Q: What is the target, and where does the antibody sit on it?

A: It is a GNAT family protein from Bacillales. The site spans several helices, including the C-terminal one, with neighboring loops and strands. Every structure and outcome here is computed, and nothing about binding is measured.

Q: The target sequence is: MTITVLDKKTGKIVGSSRFLDISEAHRSLEIGWTWYNPENWRTSVNTETKLLMLQYAFESMRVNRVQFCTDSRNVRSQTAIARLGAQREGVLRKHRIIADGYVRDTVVFSILKEEWPMVKTGLQDKLNRV

The starting antibody Fv, numbered sequentially along each chain, is: VH: QVQLKESGPGLVAPSQSLSITCTVSGFSPEKDGFHWVRQPPGKGLEWLGVINYKGKKLYNSALMSRLSINRDNSKSQVFLKLNSLQTDDTAIYYCARDDDGILDDVHYWGQGTLVTVSA VL: DIQMTQSPASLSASVGETVTITCRASENTLYFRAWYQHKQGKSPQLLVYNSYLLAEGVPSRFSGSGSGTQFSLKINSLQPEDFGSYYCQHFFGRPPTFGGGTKLEIK

Predicted starting complex, target first:
């Protein structure tokens, strides 16, 4: 399920994110395929978007686990995921072959249902500081 | 090269006000947050406050009645004001850059400026 | 506000030893925690953010760990340049307070 991120004042598309691997049986999903226009990098847009997506996942869809995956070479993505309050779980070695033939290692992060109330508070407080 | 430099009065009498300017260079500050931290002699670091890229502020609860933080992006400057000074306000004062703009961990620090509050 | 209790307050160790500094928060801060090094006459330097991520340029002999209310900084194979003071800090919800500091002296 793809989420289009709009600037509320202008109505312009500023980014996108996606729910992936939605499993009702295991009460889990992944958030990924996130991009923003460069003008929105280092702004509150990512925090606002993730707060809304995580809230929907935990409070409406009632999942136990939200997962994030990123390339082990992508330090920016790893940092952004960790700063949401997600826990790094490990690295999947030689996880995927990407379009240029590179065999990537994938870093896995998660947020759990019992962690969500505190993560929510932390993200809301970050938004109040920005 | 990213640099922050604090410029303060050095010596100030009790009951007066302290004003310190943090001048930043090597980057455009409009997407950054800035923290103020102090270290009294022989003591640890004390967080004073932060101003984010939109100008929103959060202050140390014990000091908030005396403390003001402002910024002027066109001059690449951040300002600290502390009113009603007492001798225990003697410290090295640091400004620090929050280069994500939305996170509170700080990577870049100024060199600090010593302010002595003495009669 | 959240109080940060750091231990030990001071510590002496030899080059090549491993040391651990511990910080305890009065409330759970999840992973919103950092460690700083502060050498006399220098500015503080971020070592670890988000409890376990090394800041850019920090040697791999530094590591952070912990969860809940307790977290630690570990320095493996201590080097002469590691002497100085170390501070923990939290960033959860409230004014981001520092721990009291640990003075590390190298023999």
């Amino acid at each position: 399920m793809t989420i289009t991120v709009l600037d509320k004042k202008t109505g312009k598309i500023v980014g996108s994110s996606r729910f992936l691997d939605i499993s009702e049986a295991h009460r889990s999903l992944e958030i990924g395929w996130t991009w923003y226009n460069p003008e929105n990098w280092r702004t509150s847009v990512n925090t606002e978007t993730k707060l809304l997506m995580l809230q929907y996942a935990f409070e409406s869809m009632r999942v136990n686990r939200v997962q994030f995956c990123t390339d082990s070479r992508n330090v920016r993505s790893q940092t952004a995921i960790a700063r949401l309050g997600a826990q790094r779980e490990g690295v999947l070695r030689k996880h995927r072959i990407i379009a240029d033939g590179y065999v990537r290692d994938t870093v896995v992060f998660s947020i759990l249902k019992e962690e969500w109330p505190m993560v929510k508070t932390g993200l809301q407080d970050k938004l109040n500081r920005v | 090269q990213v640099q922050l430099k604090e410029s303060g009065p050095g010596l100030v009498a009790p009951s007066q006000s302290l004003s310190i300017t943090c001048t930043v260079s090597g980057f455009s500050p409009e997407k950054d947050g800035f923290h103020w931290v102090r270290q009294p002699p022989g003591k640890g670091l004390e967080w004073l406050g932060v101003i984010n890229y939109k100008g929103k502020k959060l202050y140390n609860s014990a000091l908030m009645s005396r403390l003001s933080i402002n910024r002027d992006n066109s001059k690449s400057q951040v300002f600290l004001k502390l009113n009603s000074l007492q001798t225990d306000d003697t410290a090295i004062y640091y400004c620090a850059r929050d280069d994500d703009g939305i996170l509170d961990d700080v990577h870049y620090w100024g060199q600090g400026t010593l302010v002595t509050v003495s009669a | 506000d959240i109080q940060m209790t750091q231990s030990p307050a001071s510590l002496s160790a030899s080059v090549g030893e491993t040391v651990t500094i511990t910080c305890r928060a009065s409330e759970n801060t999840l992973y919103f925690r950092a460690w700083y090094q502060h050498k006399q006459g220098k500015s503080p330097q971020l070592l670890v953010y988000n409890s376990y991520l090394l800041a850019e340029g920090v040697p791999s002999r530094f590591s952070g760990s912990g969860s809940g209310t307790q977290f630690s900084l570990k320095i493996n194979s201590l080097q002469p340049e590691d002497f100085g003071s170390y501070y923990c800090q939290h960033f959860f919800g409230r004014p981001p307070t520092f721990g009291g500091g640990t003075k590390l002296e190298i023999k």

What does the first step, heavy-chain L103I, do?

A: Leu103, in CDR-H3, only grazes the target's Lys126. The replacement is expected to enhance affinity and becomes the incumbent. Isoleucine grazes the same lysine, while light-chain Phe91 loses a backbone hydrogen bond to target Arg129, so the contacts leave the gain unexplained.

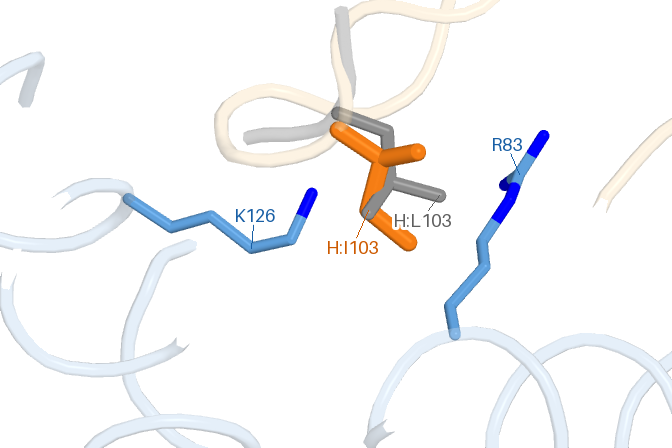
Heavy-chain L103I near Arg83 and Lys126, with the old side chain gray, the new one orange and target residues blue. These views use one predicted model apiece and draw its polar contacts as dashes; the discussion ignores those that don't recur across predictions.

Q: What about heavy-chain G101T + light-chain L53F?

A: Gly101 brushes target Arg42, and Leu53, in CDR-L2, rests against target Ala82. The pair is expected to reduce affinity and is dropped. No reliable pose emerges; either larger side chain might crowd the interface.

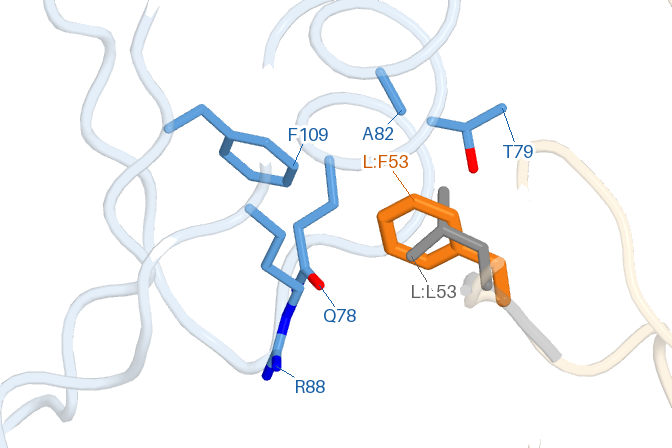
Light-chain L53F with target Gln78, Thr79, Ala82 and Arg88.

Q: And heavy-chain R97L + light-chain Y31V?

A: Arg97 lies near the like-charged target Arg42. Tyr31, in CDR-L1, lies against target Gln87 and hydrogen-bonds to it. A large reduction in affinity is expected, so the incumbent stays. The pose is uncertain. Valine's side chain cannot hydrogen-bond, which may matter, but the replacements are not separated.

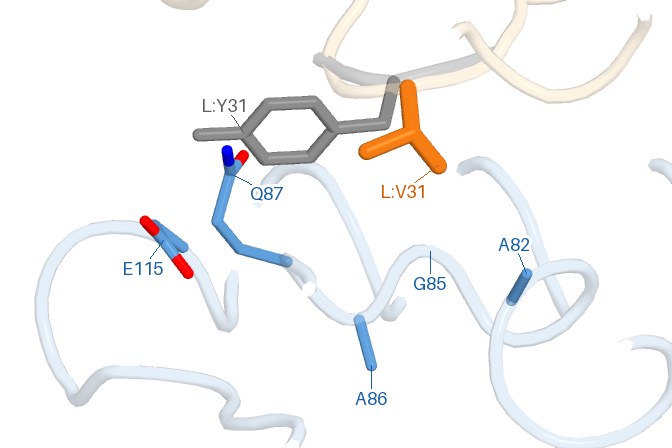
Light-chain Y31V with target Gly85, Ala86 and Gln87.

Q: How does heavy-chain N52D + light-chain F91V fare?

A: Asn52, in CDR-H2, hydrogen-bonds to the backbone of target Arg129 and touches Val130; Phe91 skims target Lys126. This step is expected to reduce affinity and is set aside. Without a dependable pose, the loss of asparagine's hydrogen-bond donor and of the aromatic ring are both possible causes.

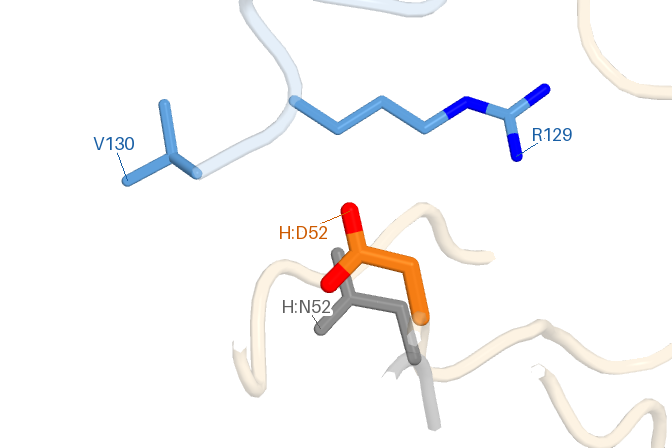
Heavy-chain N52D with target Arg129 and Val130.

Q: What happens with heavy-chain G101W?

A: The glycine makes only glancing contact with target Arg42. Tryptophan is expected to reduce affinity sharply and is rejected. The complex cannot be placed confidently. Together with the threonine variant, this suggests that the loop needs glycine's small size or backbone freedom.

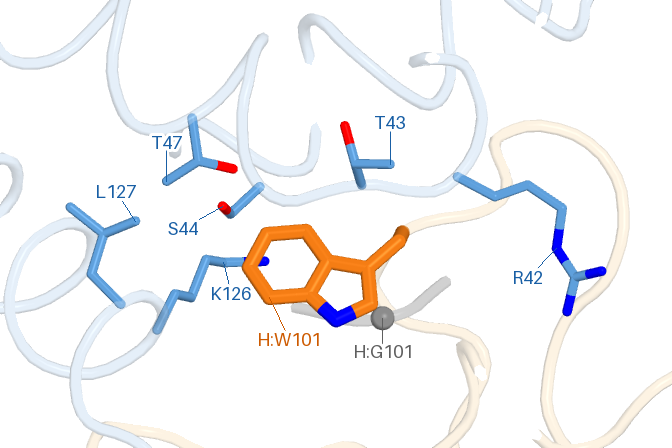
Heavy-chain G101W with target Arg42, Thr43, Ser44 and Thr47.

Q: Next, heavy-chain R97V + D104E?

A: Arg97 still neighbors target Arg42, and Asp104 just reaches target Lys126. Predicted affinity is essentially unchanged, and the incumbent stays. Val97 has no steady contact, while the longer Glu104 forms salt bridges with target Arg83 and Lys126. Removing a repulsion and adding charge pairs brings no net gain, which the contacts do not explain.

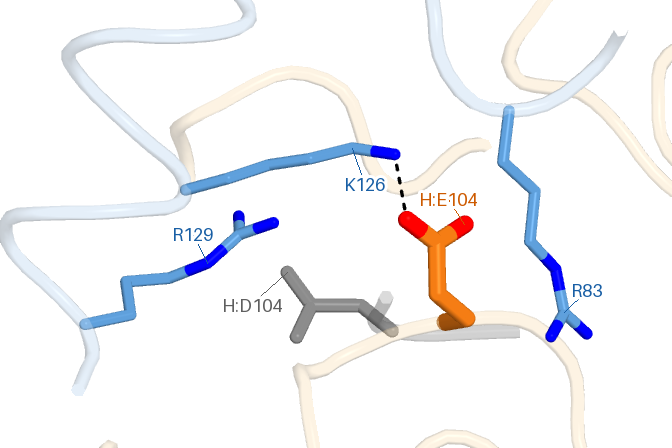
Heavy-chain D104E with target Arg83, Lys126 and Arg129.

Q: What of light-chain N50E?

A: Asn50 hydrogen-bonds to the backbone of target Ala82 and sits against Ala82 and Arg83. Glutamate is expected to reduce affinity and is not kept. No trustworthy pose results. A carboxylate cannot donate a hydrogen bond to a backbone carbonyl, which may outweigh any attraction to the arginine.

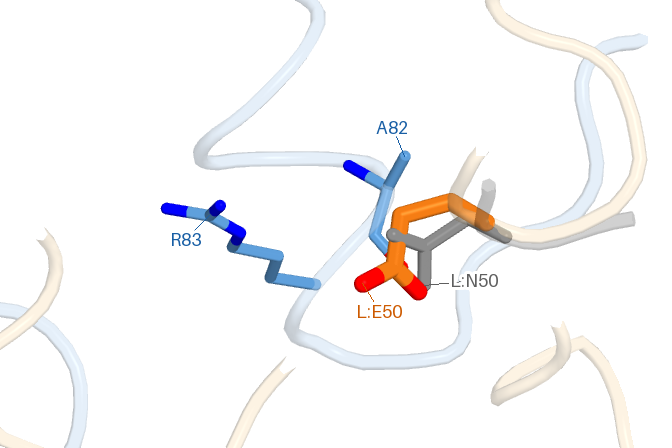
Light-chain N50E with target Ala82 and Arg83.

Q: And heavy-chain I102Y + light-chain L53M?

A: Ile102 nestles against target Ser44, Thr47 and Val130; Leu53 rests on target Ala82. Together they are expected to enhance affinity, and both carry forward. Tyr102 retains Ser44 and Val130, reaches Lys126 and hydrogen-bonds to Thr47. Met53 adds Gln78, though a few other light-chain contacts lapse. A ring with a polar tip plausibly suits this partly polar patch, but flexible methionine may contribute too.

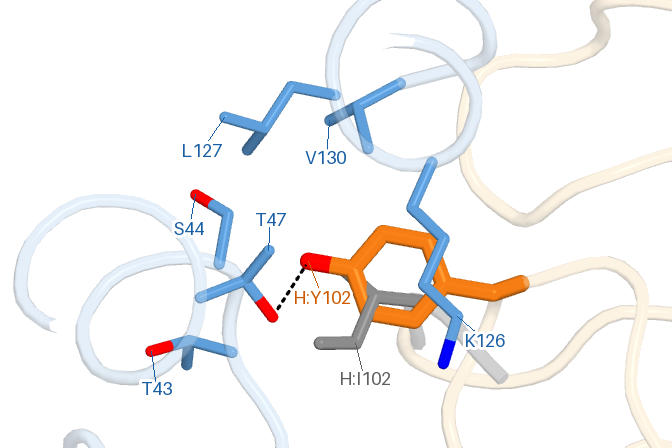
Heavy-chain I102Y with target Ser44, Thr47, Lys126 and Val130.

Q: What does heavy-chain D104Y + D105Y do?

A: In the incumbent, these aspartates form salt bridges with target Lys126 and Arg83, respectively. The step is expected to reduce affinity greatly and is discarded. The pose becomes unreliable, probably because bulky neutral rings replace the acids facing a basic surface.

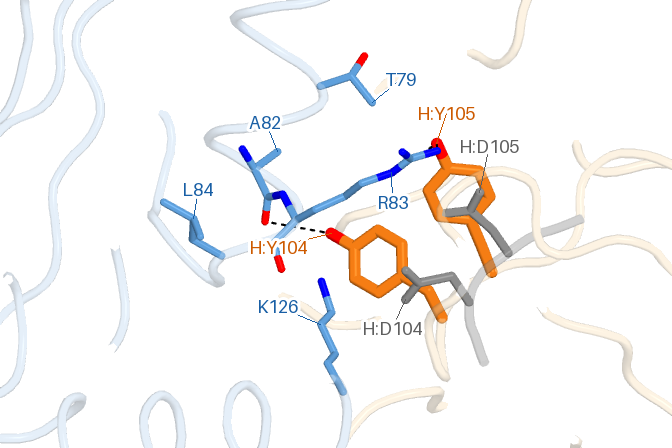
Heavy-chain D104Y + D105Y with target Arg83, Leu84 and Lys126.

Q: How about light-chain Y52F?

A: Tyr52 hydrogen-bonds to the backbone of target Ala86 and Arg88 and lies against Gln87 and Arg88. Affinity is expected to stay about level, leaving the incumbent in place. Phenylalanine loses those bonds and barely meets Gln87. New light-chain packing, Asn50 on target Arg83 and Met53 on Arg88, may compensate.

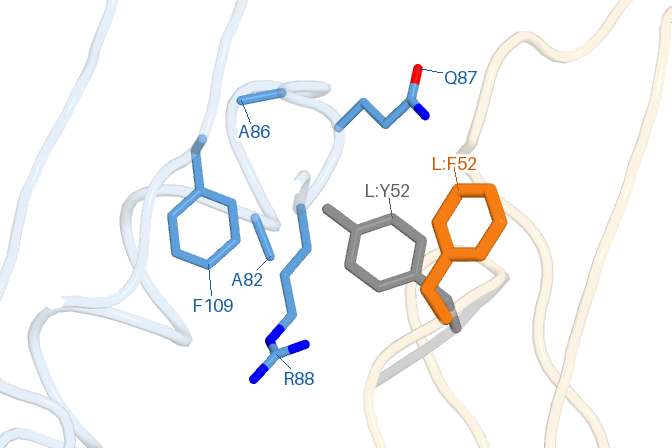
Light-chain Y52F with target Ala86, Gln87 and Arg88.

Q: And light-chain F32P?

A: Phe32 covers target Leu84 and Gly85. Proline is expected to reduce affinity markedly and is rejected. It touches target Ala82 instead, and the antibody shifts: heavy-chain Tyr102 leaves target Val130, and light-chain Asn28 leaves Met118. Losing the ring while constraining the backbone likely disturbs how CDR-L1 seats.

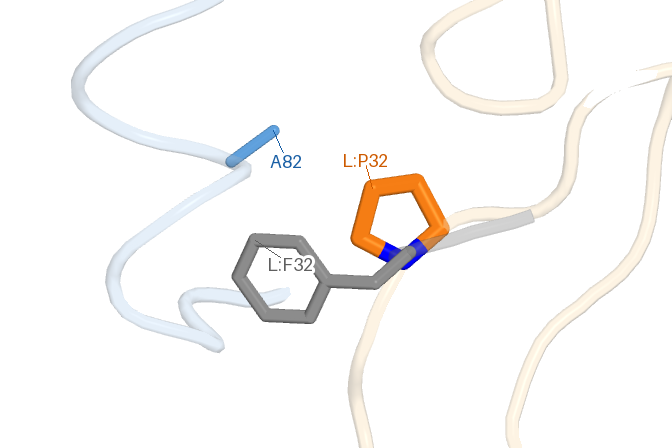
Light-chain F32P by target Ala82, with the old binder laid onto the new pose.

Q: What follows from light-chain Y31G?

A: Tyr31 now hydrogen-bonds to target Gln87 and Glu115 and packs against the former. A steep reduction in affinity is expected, so tyrosine stays. No convincing pose forms. Like valine, glycine offers no polar side chain, and it may also loosen the loop.

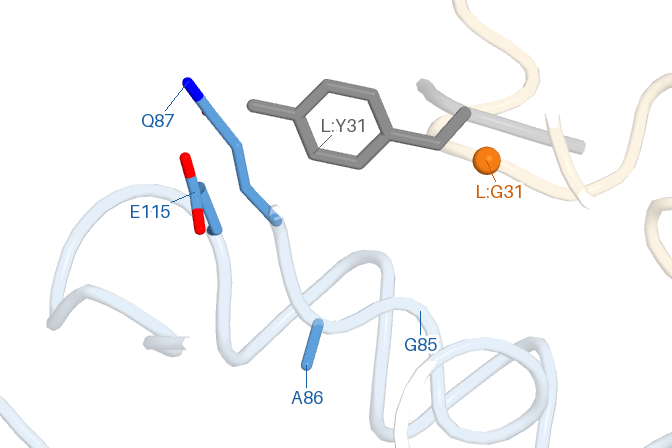
Light-chain Y31G with target Gly85, Gln87 and Glu115.

Q: What about heavy-chain L58A + light-chain Y31N?

A: Leu58 has no steady target contact, and Tyr31 engages target Gln87 and Glu115. This combination is expected to enhance affinity and becomes the incumbent. Ala58 grazes target Val130. Asn31 lies on target Gly85 and hydrogen-bonds to the backbone of Ala82 and Ala86, while light-chain Tyr52 gains Ala82 and Phe109. Some heavy-chain polar contacts disappear, including Lys31's bonds to target Glu39 and Trp41. Hydrogen bonding may matter more than size at light-chain 31, although neither replacement is isolated.

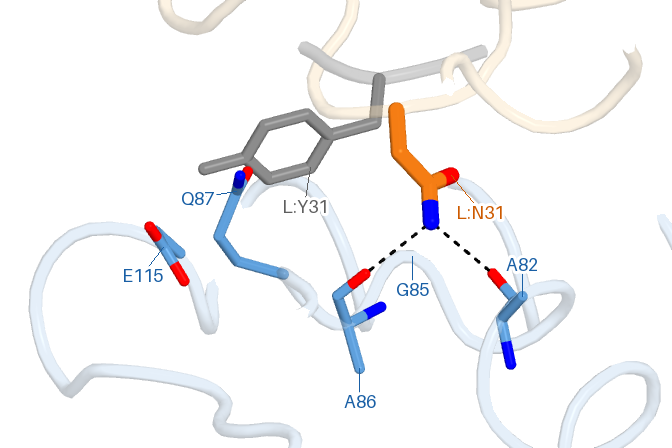
Light-chain Y31N with target Ala82, Gly85 and Ala86.

Q: And light-chain G93T?

A: Gly93, in CDR-L3, makes no lasting target contact. Threonine is expected to enhance affinity and is kept. It only brushes target Asp125 and Arg129, but heavy-chain Lys31 regains its bond to Trp41 and packs against Arg42. The benefit may be indirect, perhaps through a stiffer loop.

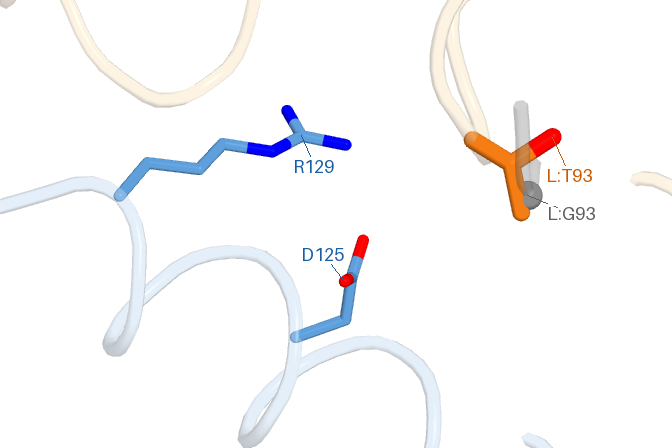
Light-chain G93T with target Asp125 and Arg129.

Q: Which design is best overall?

A: The one combining heavy-chain L58A + I102Y + L103I with light-chain Y31N + L53M + G93T. Its interface is confidently modelled, and its predicted affinity is far above the starting design's.

Its sequence is: VH: QVQLKESGPGLVAPSQSLSITCTVSGFSPEKDGFHWVRQPPGKGLEWLGVINYKGKKAYNSALMSRLSINRDNSKSQVFLKLNSLQTDDTAIYYCARDDDGYIDDVHYWGQGTLVTVSA VL: DIQMTQSPASLSASVGETVTITCRASENTLNFRAWYQHKQGKSPQLLVYNSYMLAEGVPSRFSGSGSGTQFSLKINSLQPEDFGSYYCQHFFTRPPTFGGGTKLEIK

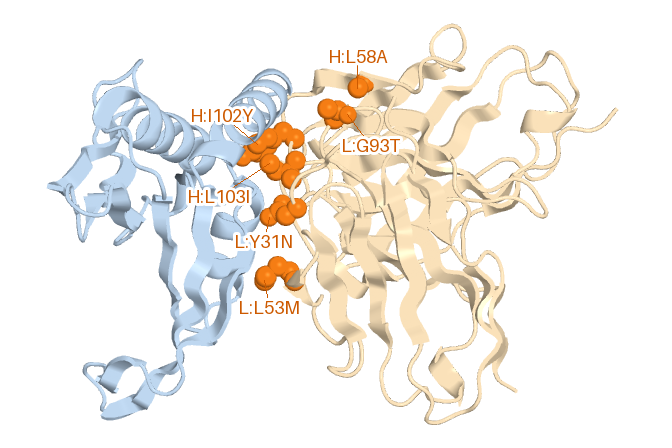
The final complex, with the target pale blue, the binder pale orange and changed side chains as orange spheres.

Q: What does this target want from a binder?

A: The predictions favor acids facing its basic residues: heavy-chain Asp32 against Arg42, Asp100 and Asp105 against Arg83, and Asp104 near Lys126 and Arg129. They favor asparagines at light-chain 31 and 50 and heavy-chain 52, bonding to exposed target backbone. Aromatics supply packing: heavy-chain Tyr102 by target Thr47 and Val130, light-chain Phe32 over Gly85, and light-chain Phe92 on Met118. Isoleucine at heavy-chain 103 and threonine at light-chain 93 are also preferred, for less evident reasons.

They disfavor bulk at heavy-chain 101, tyrosines replacing both heavy-chain Asp104 and Asp105, proline at light-chain 32, glycine at light-chain 31 and glutamate at light-chain 50. Even on this basic surface, an added acid is not automatically a predicted gain.